Interviewer: What surface of the target does this antibody cover?

Designer: On bacterial large ribosomal subunit protein uL13, it covers an exposed strand, the following loop and helix, and a neighbouring lysine-bearing loop.

Interviewer: The target sequence is: MNREIHTIDAAGVSLGRVATQVAVLLMGKNKASYVPYKDEGDKVVITNYSKMKFTGANKMEQKRYYRPTKRVGGLKSETLRDLWDRRPEEVLKRAVLGMLPKNTLRKAMIKRLSINDSTE

The starting antibody Fv is: VH: QVQLVQSGAEVKKPGASVKVSCKASGYTSKYYYLHWVRQAPGQGLEWMGYIYPNRGKTSYHQNFKDRVTMTRDTSISTAYMELSRLRSDDTAVYYCARALNSILPLIALAIWGQGTTVTVSS VL: DIVMSQSPSSLSASVGDRVTITCKSSQSLYDSDENDYALAWYQQKPGKSPKLLIYWTSKRASGVPDRFSGSGSGTDFTLTISSLQPEDFATYYCQQYLSPITFGQGTKLEIK

Modelled complex:
């Protein structure tokens, strides 16, 4: 199987719209041969993610991401702004994961996603 | 380095056709919607349509739908706009222009070619 | 098509002036998917191709000086040049991209 590499330039586009497009390509829904039980999706590279659009200043401060800690009862949270500043690739990865079907192919699909800050 | 380079000026008679080329360099051209916009002498900008080079999908403005054909050759990163049945009011500078991103077909146009002057005179 | 009307059609100003160009659309340019207004501004110097200045109403394109700013909502939009420079002599166009692209008729800015 030859998987194509799609480069997605995300400049000026909202996170949700980027994630939807990436998910379609990872699933192979853009292909006439698409069937839900075959993993024939392509590889995807996101570029220019630093130029992405986030709707409203309040969204950057209001949306929270949670992560477990090593201590008992430890659940830490951070705003979208904090996670974006620290690990922008994780924001993108989580958004795309939320768009993928919850099936046995999901792990293989997300592994074909690369996030590259270079302008090419 | 990112640029669009268009073919040279053309002089045509009414009823003829013209085919303008637009060669992309410095980026992966097949993933960006490429638009065609023209400007008659002393006039504003008029959108003609776009092509998505990867799959060859086109969308034409209704005013040009019967006369325009947009094509591409992805192996040489080149797009083409052909306008048939030329009239004197088709005299204009024709631009190719690349969309800002590779996701939205209708968006601001970030990279413009230098323009191709097409003169239609009897 | 969405009609884009610019005013003034032309204006003359001196270096250092603050100038404002307006653009009005025949219907709202709100894009609910992007939660933003689909409006761009271009600069075109004589004999040159247009250069993108502003997109999504207020976002400056790469390499555009800070003196250029955009604002607006609904159907009413403005381009502001805060301190006019000699190189800003040009024609300015607004553009909507909510539907099939249309441009305003242009505003010619002449430096006194």
């Amino acid at each position: 199987m030859n998987r194509e590499i799609h480069t997605i330039d995300a400049a000026g586009v909202s996170l949700g719209r980027v994630a939807t497009q990436v998910a379609v390509l990872l699933m192979g829904k853009n292909k006439a041969s698409y069937v839900p039980y075959k993993d024939e999706g392509d590889k995807v590279v996101i570029t220019n993610y630093s130029k992405m659009k986030f709707t409203g200043a309040n969204k950057m401060e209001q949306k929270r991401y949670y992560r477990p800690t090593k201590r008992v009862g430890g659940l830490k949270s951070e705003t979208l702004r904090d996670l974006w500043d620290r690990r922008p690739e994780e924001v993108l990865k989580r958004a795309v994961l939320g768009m993928l079907p919850k099936n046995t192919l999901r792990k293989a699909m997300i592994k074909r996603l690369s996030i590259n800050d270079s302008t090419e | 380095q990112v640029q669009l380079v268009q073919s040279g000026a053309e002089v045509k008679k009414p009823g003829a056709s013209v085919k303008v080329s637009c060669k992309a360099s410095g980026y992966t051209s097949k993933y960006y919607y490429l638009h065609w916009v023209r400007q008659a002498p002393g006039q504003g900008l008029e959108w003609m349509g776009y092509i998505y080079p990867n799959r060859g999908k086109t969308s034409y403005h209704q005013n040009f739908k019967d006369r325009v054909t947009m094509t591409r050759d992805t192996s040489i990163s080149t797009a083409y706009m052909e306008l048939s049945r030329l009239r004197s009011d088709d005299t204009a500078v024709y631009y190719c222009a690349r969309a800002l991103n590779s996701i939205l077909p209708l968006i601001a146009l970030a990279i413009w070619g230098q323009g191709t002057t097409v003169t239609v005179s009897s | 098509d969405i009609v884009m009307s610019q005013s003034p059609s032309s204006l003359s100003a001196s270096v250092g002036d603050r100038v404002t160009i307006t653009c009005k659309s025949s219907q709202s340019l709100y894009d609910s998917d992007e939660n933003d207004y689909a409006l761009a501004w271009y600069q075109q110097k004589p004999g040159k191709s247009p250069k993108l200045l502003i997109y999504w109403t207020s976002k400056r394109a790469s390499g555009v000086p800070d003196r250029f700013s955009g604002s607006g909502s609904g159907t009413d939009f403005t381009l502001t040049i805060s301190s006019l420079q000699p190189e800003d002599f040009a024609t300015y166009y607004c553009q909507q991209y909510l539907s099939p692209i249309t441009f305003g008729q242009g505003t010619k800015l002449e430096i006194k």

How should we read the results?

Designer: All structures and outcomes here are computed predictions, plausible but untested by experiment. H: and L: mark the antibody's heavy and light chains, and unprefixed residues are the target's. Numbering is sequential along each chain.

Interviewer: What does H:Ser102Ala + L:Glu34Asp do?

Designer: H:Ser102 hydrogen-bonds to Asp9's backbone, while L:Glu34 hydrogen-bonds to Ser14 and forms salt bridges with Arg17 and Lys53. The mutant ranks far worse than the start and has no reliable pose. Losing a hydroxyl and shortening an acid could both contribute.

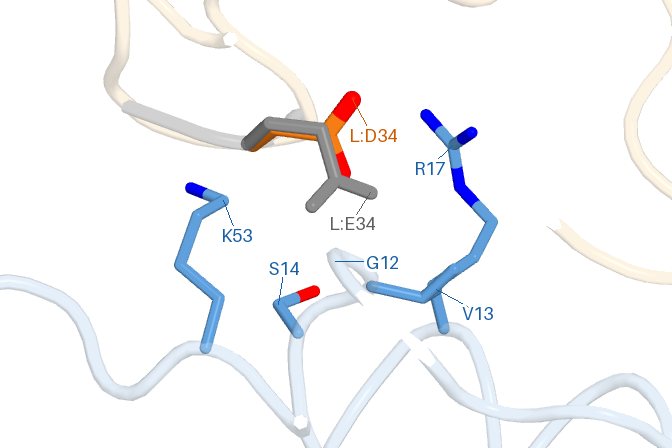
L:Glu34Asp overlaid on the earlier pose, with the old side chain gray, the new orange, and target residues including Ser14, Arg17 and Lys53 blue. Here and below, any dashes link polar atoms that lie close in one sampled model; the description keeps to bonds found in a majority of the models.

Interviewer: And H:Leu104Thr + L:Glu34Asp?

Designer: H:Leu104 rests against Val13 and Arg17, and L:Glu34 has the bonds just described. This pair is predicted to weaken binding, so the start stays. The pose is uncertain, but threonine may cover less nonpolar surface.

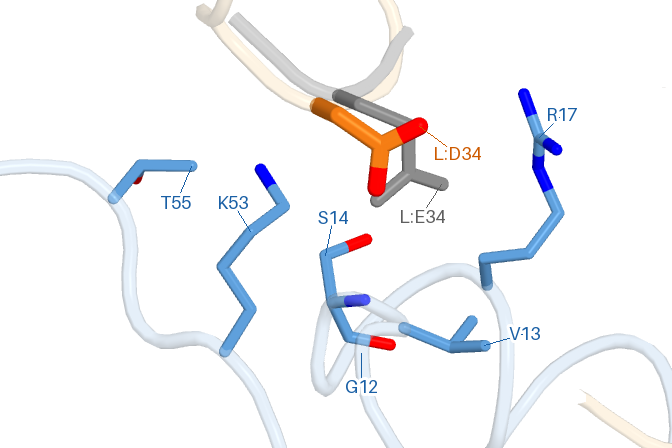
L:Glu34Asp overlaid on the earlier pose, near Ser14, Arg17 and Lys53.

Interviewer: What about H:Tyr31Asp + H:Arg55Asp?

Designer: H:Tyr31 bonds to Ile5's backbone and lies against His6, while H:Arg55 grazes Asn30. The mutant ranks better and becomes the running best. H:Asp31 keeps the His6 contact and bonds to Thr7's backbone, and H:Asp55 has no lasting contact. H:Lys30 trades its Glu4 salt bridge for Ile5's backbone, and L:Ser62 gains a bond to Lys51. Aspartate may fit the strand better, though either change could be responsible.

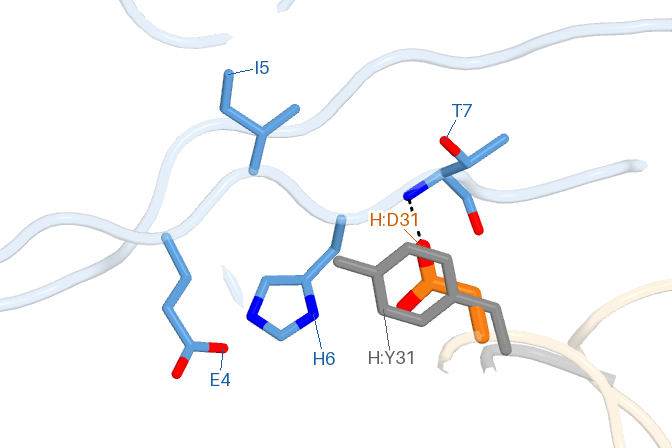
H:Tyr31Asp beside Ile5, His6 and Thr7.

Interviewer: How does H:Lys30Thr + H:Leu104Thr fare?

Designer: H:Lys30 holds Ile5's backbone, and H:Leu104 covers Val13 and Arg17. The mutant is predicted to bind far more weakly than the running best. It cannot be placed reliably, though both mutants with H:Thr104 suffer, suggesting leucine's bulk matters.

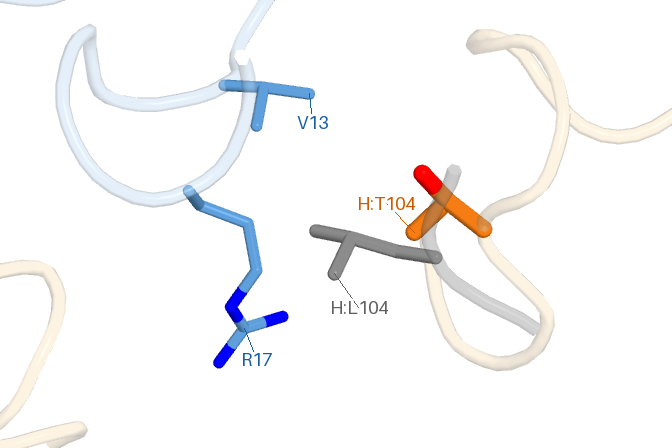
H:Leu104Thr overlaid on the earlier pose, near Val13 and Arg17.

Interviewer: And L:Asp33Trp + L:Glu34Gln?

Designer: Both acids pair with Arg17, and L:Glu34 also bonds to Ser14 and Lys53. The mutant underperforms badly in silico, with no dependable pose. Removing both negative charges probably leaves Arg17 poorly compensated, and tryptophan may crowd it.

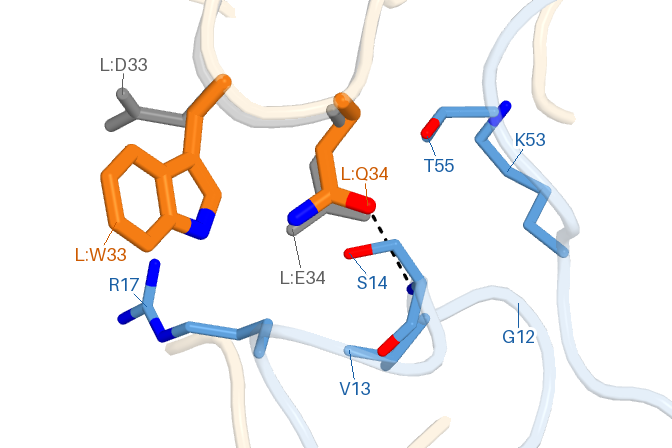
L:Asp33Trp + L:Glu34Gln near Ser14, Arg17 and Lys53.

Interviewer: What does H:Ser102Ala + L:Glu34Asp do on this running best?

Designer: Here H:Ser102 bonds to the backbones of Thr7 and Asp9, while L:Glu34 holds Ser14, Arg17 and Lys53. The pair again ranks far worse. Its contacts are unclear, but alanine's inability to make side-chain hydrogen bonds is a plausible cause.

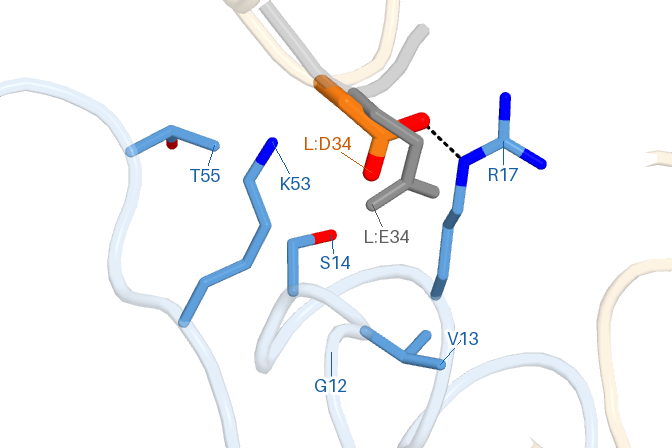
L:Glu34Asp near Ser14, Arg17 and Lys53.

Interviewer: And H:Ser102Asn + L:Glu34Asp?

Designer: The same contacts are at stake. This pair is predicted to be harmless, ranking about level, and is not carried forward. H:Asn102 bonds to both backbones and touches Ile8. L:Asp34 keeps Arg17 and Lys53 but loses Ser14, and H:Lys30 and H:Asp31 lose strand contacts. Since only H:102 differs from the previous mutant, a hydrogen-bonding side chain there appears important.

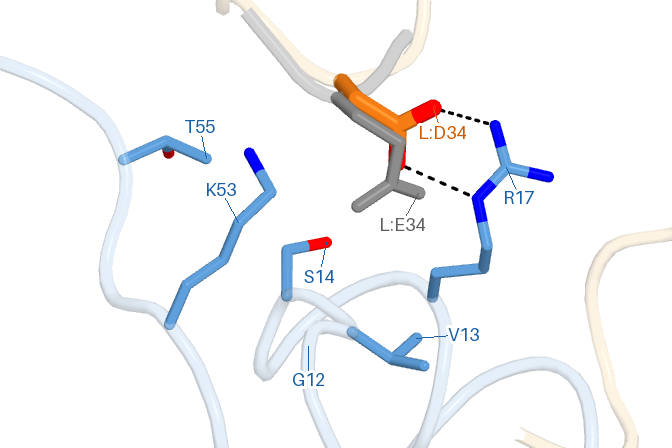
L:Glu34Asp with Ser14, Arg17 and Lys53.

Interviewer: What happens with L:Asp33Gly + L:Tyr55Ile?

Designer: L:Asp33 pairs with Arg17, and the framework residue L:Tyr55 brushes Gly12 and Lys51. Predicted binding is about unchanged, so the running best stays. Both new residues only skim the target, but L:Asp31 picks up a salt bridge to Arg17, which may compensate.

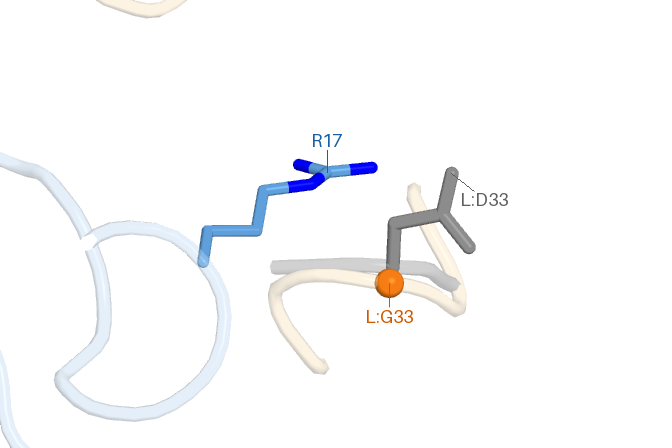
L:Asp33Gly beside Arg17.

Interviewer: And H:Leu104Ile + L:Glu34Tyr?

Designer: The leucine lies on Val13 and Arg17, and the glutamate links Ser14, Arg17 and Lys53. Replacing them is predicted to weaken binding greatly. No trustworthy pose emerges. Tyrosine's bulk and missing charge may be the trouble, as may isoleucine's different branching.

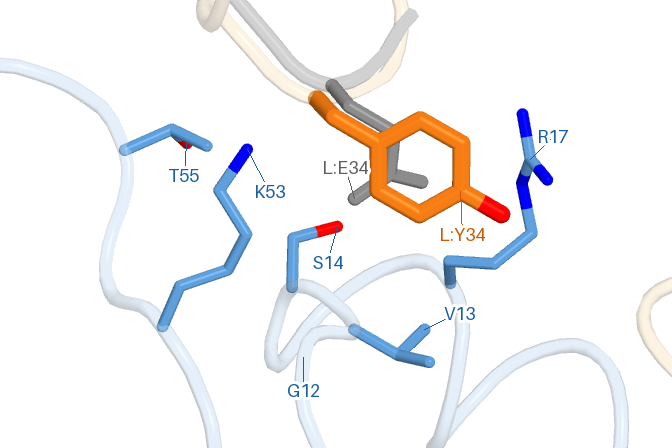
L:Glu34Tyr overlaid on the earlier pose, near Ser14, Arg17 and Lys53.

Interviewer: What about H:Tyr32Ala + H:Leu104His?

Designer: H:Tyr32 touches and hydrogen-bonds to Asp9, while H:Leu104 meets Val13 and Arg17. This mutant ranks far worse, and its placement is uncertain. Alanine removes both ring and hydroxyl, and histidine is probably too polar for Val13.

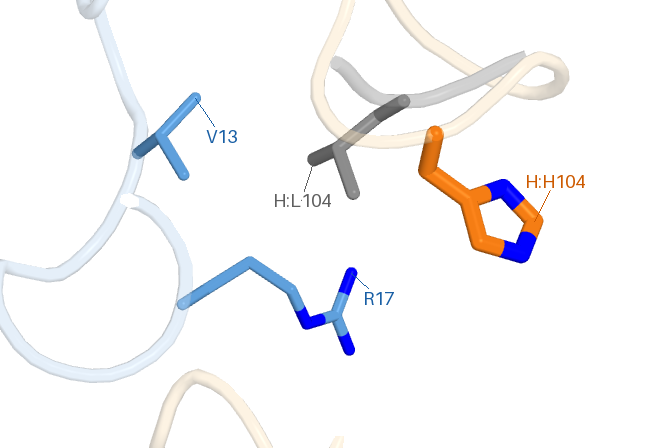
H:Leu104His overlaid on the earlier pose, near Val13 and Arg17.

Interviewer: And H:Asn54Tyr + L:Asp33Glu?

Designer: H:Asn54 scarcely reaches Glu4 and His6, and L:Asp33 pairs with Arg17. The mutant is predicted to bind more tightly and becomes the running best. H:Tyr54 lies against Glu4 and His6, while L:Glu33 keeps the salt bridge and adds packing against Arg17. Extra reach may help at either position.

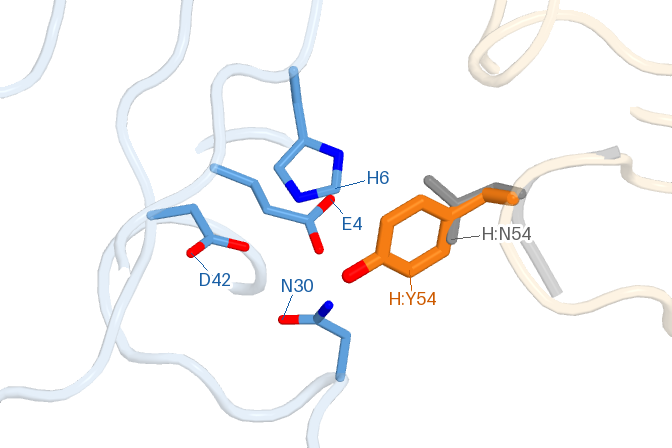
H:Asn54Tyr near Glu4 and His6.

Interviewer: How does H:Asp31Ser + L:Trp56Leu do?

Designer: H:Asp31 contacts His6 and Thr7. L:Trp56 bonds to Gly12's backbone and leans on Gly12 and Lys53. The pair is predicted to be very harmful, leaving no clear pose. Leucine lacks tryptophan's flat face and ring hydrogen-bond donor, which may matter alongside the change at the strand.

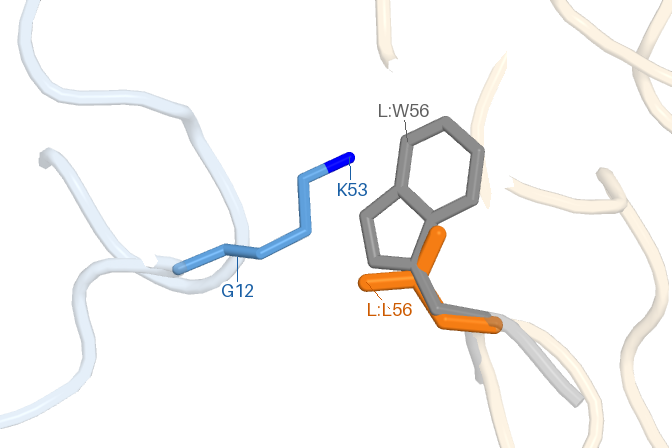
L:Trp56Leu beside Gly12 and Lys53.

Interviewer: And H:Ser102Arg + L:Asp31Glu?

Designer: H:Ser102 bonds to Thr7 and Asp9, whereas L:Asp31 only grazes Arg17. In silico, this mutant underperforms by a wide margin. Its contacts are unresolved, but arginine may be too large for a spot that accepts serine or asparagine.

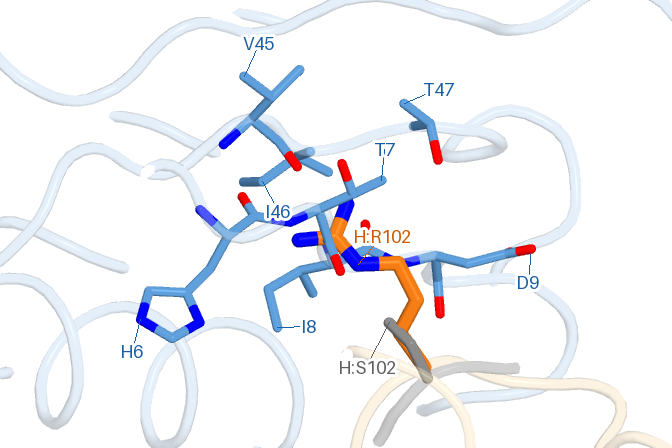
H:Ser102Arg overlaid on the earlier pose, near Thr7, Ile8 and Asp9.

Interviewer: What about H:Lys30His + L:Asp36Tyr?

Designer: H:Lys30 bonds to Ile5's backbone, and L:Asp36 forms a salt bridge with Lys53. The result ranks far worse. H:His30 hardly reaches Ile5, while L:Tyr36 touches Lys53 and bonds to Phe54's backbone without the charge pairing. L:Glu34 also loses Ser14 and H:Leu104 loses Val13, suggesting a wider disturbance.

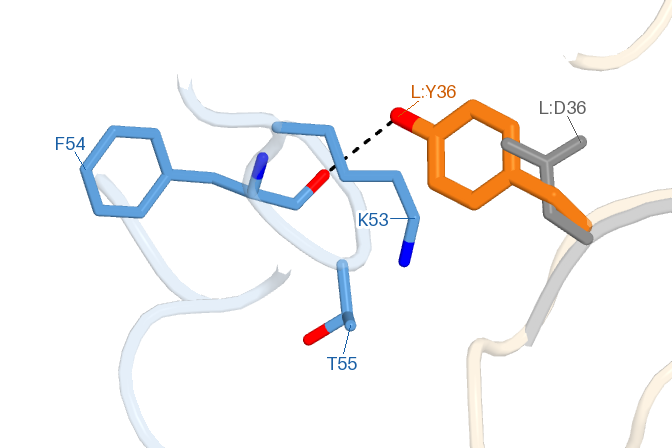
L:Asp36Tyr near Lys53, Phe54 and Thr55.

Interviewer: And H:Tyr32Asn + L:Glu34Leu?

Designer: H:Tyr32 holds Asp9, and L:Glu34 engages Ser14, Arg17 and Lys53. The mutant is predicted to bind much more weakly and has no reliable placement. Leucine probably suits those polar partners poorly, and asparagine may fall short of Asp9.

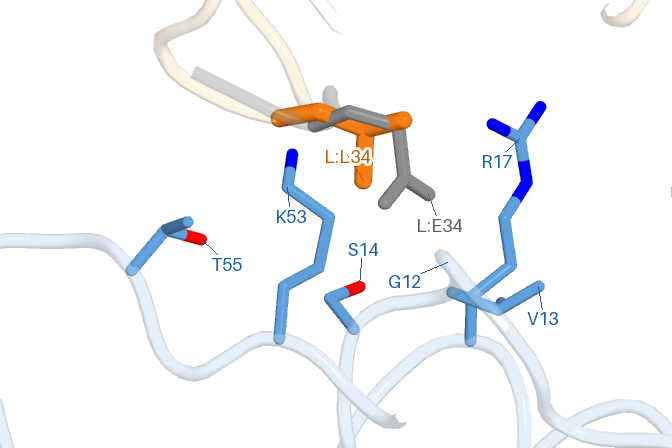
L:Glu34Leu overlaid on the earlier pose, near Ser14, Arg17 and Lys53.

Interviewer: What does H:Pro53Ile + L:Lys59Thr do?

Designer: Neither old residue steadily touches the target in the running best. The mutant outperforms it in silico and is carried forward. The new residues make no lasting contact either. Elsewhere, H:Asp31 and H:Ser102 gain packing against Ile8 and H:Tyr54 bonds to Glu4, while H:Thr28, H:Lys30 and H:Tyr32 lose hydrogen bonds. The loops may resettle, but the contacts do not clearly explain the gain.

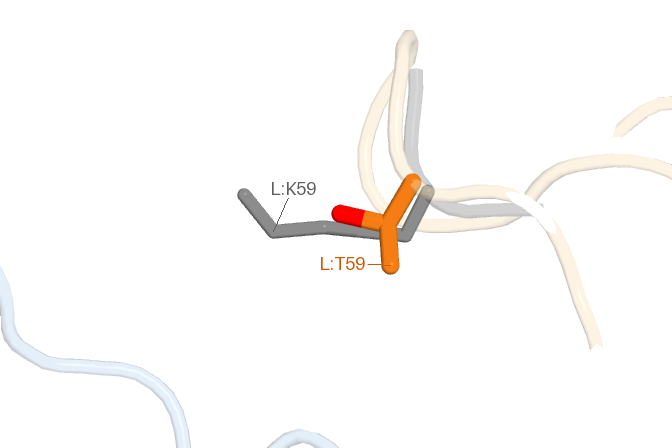
L:Lys59Thr, with no target residue close enough to draw.

Interviewer: Which design ranks best overall?

Designer: The one carrying H:Tyr31Asp + H:Pro53Ile + H:Asn54Tyr + H:Arg55Asp + L:Asp33Glu + L:Lys59Thr. It ranks far better than the start, with a confidently predicted interface.

Its sequence is: VH: QVQLVQSGAEVKKPGASVKVSCKASGYTSKDYYLHWVRQAPGQGLEWMGYIYIYDGKTSYHQNFKDRVTMTRDTSISTAYMELSRLRSDDTAVYYCARALNSILPLIALAIWGQGTTVTVSS VL: DIVMSQSPSSLSASVGDRVTITCKSSQSLYDSEENDYALAWYQQKPGKSPKLLIYWTSTRASGVPDRFSGSGSGTDFTLTISSLQPEDFATYYCQQYLSPITFGQGTKLEIK

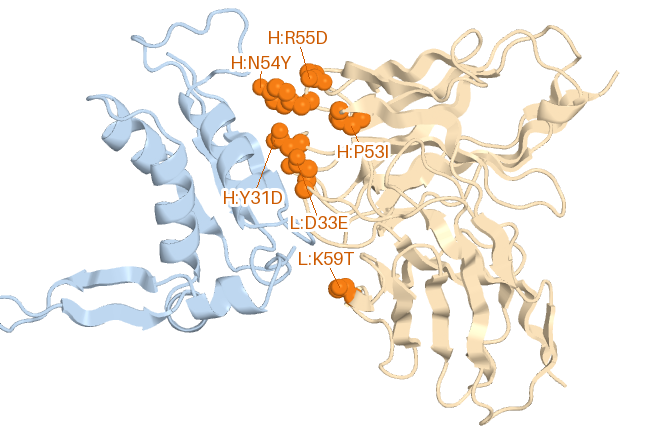
The final complex, with the target pale blue, the binder pale orange and side chains that differ from the start as orange spheres.

Interviewer: So what does this target want from a binder?

Designer: Along the strand, the predictions favor compact hydrogen-bonding residues: serine or asparagine at H:102 and aspartate at H:31, with tyrosine at H:54 against Glu4 and His6. Around Val13, they favor nonpolar cover from H:Leu104 and the unvaried H:Ile103. Arg17 and Lys53 appear to want acids at L:34 and L:36, with L:Trp56 over Gly12, while L:33 is more forgiving.

The predictions argue against alanine or arginine at H:102, uncharged residues at L:34 or L:36, and replacing H:Tyr32, H:Leu104 or L:Trp56. Because the changes come in pairs, most of these single-position preferences remain inferences.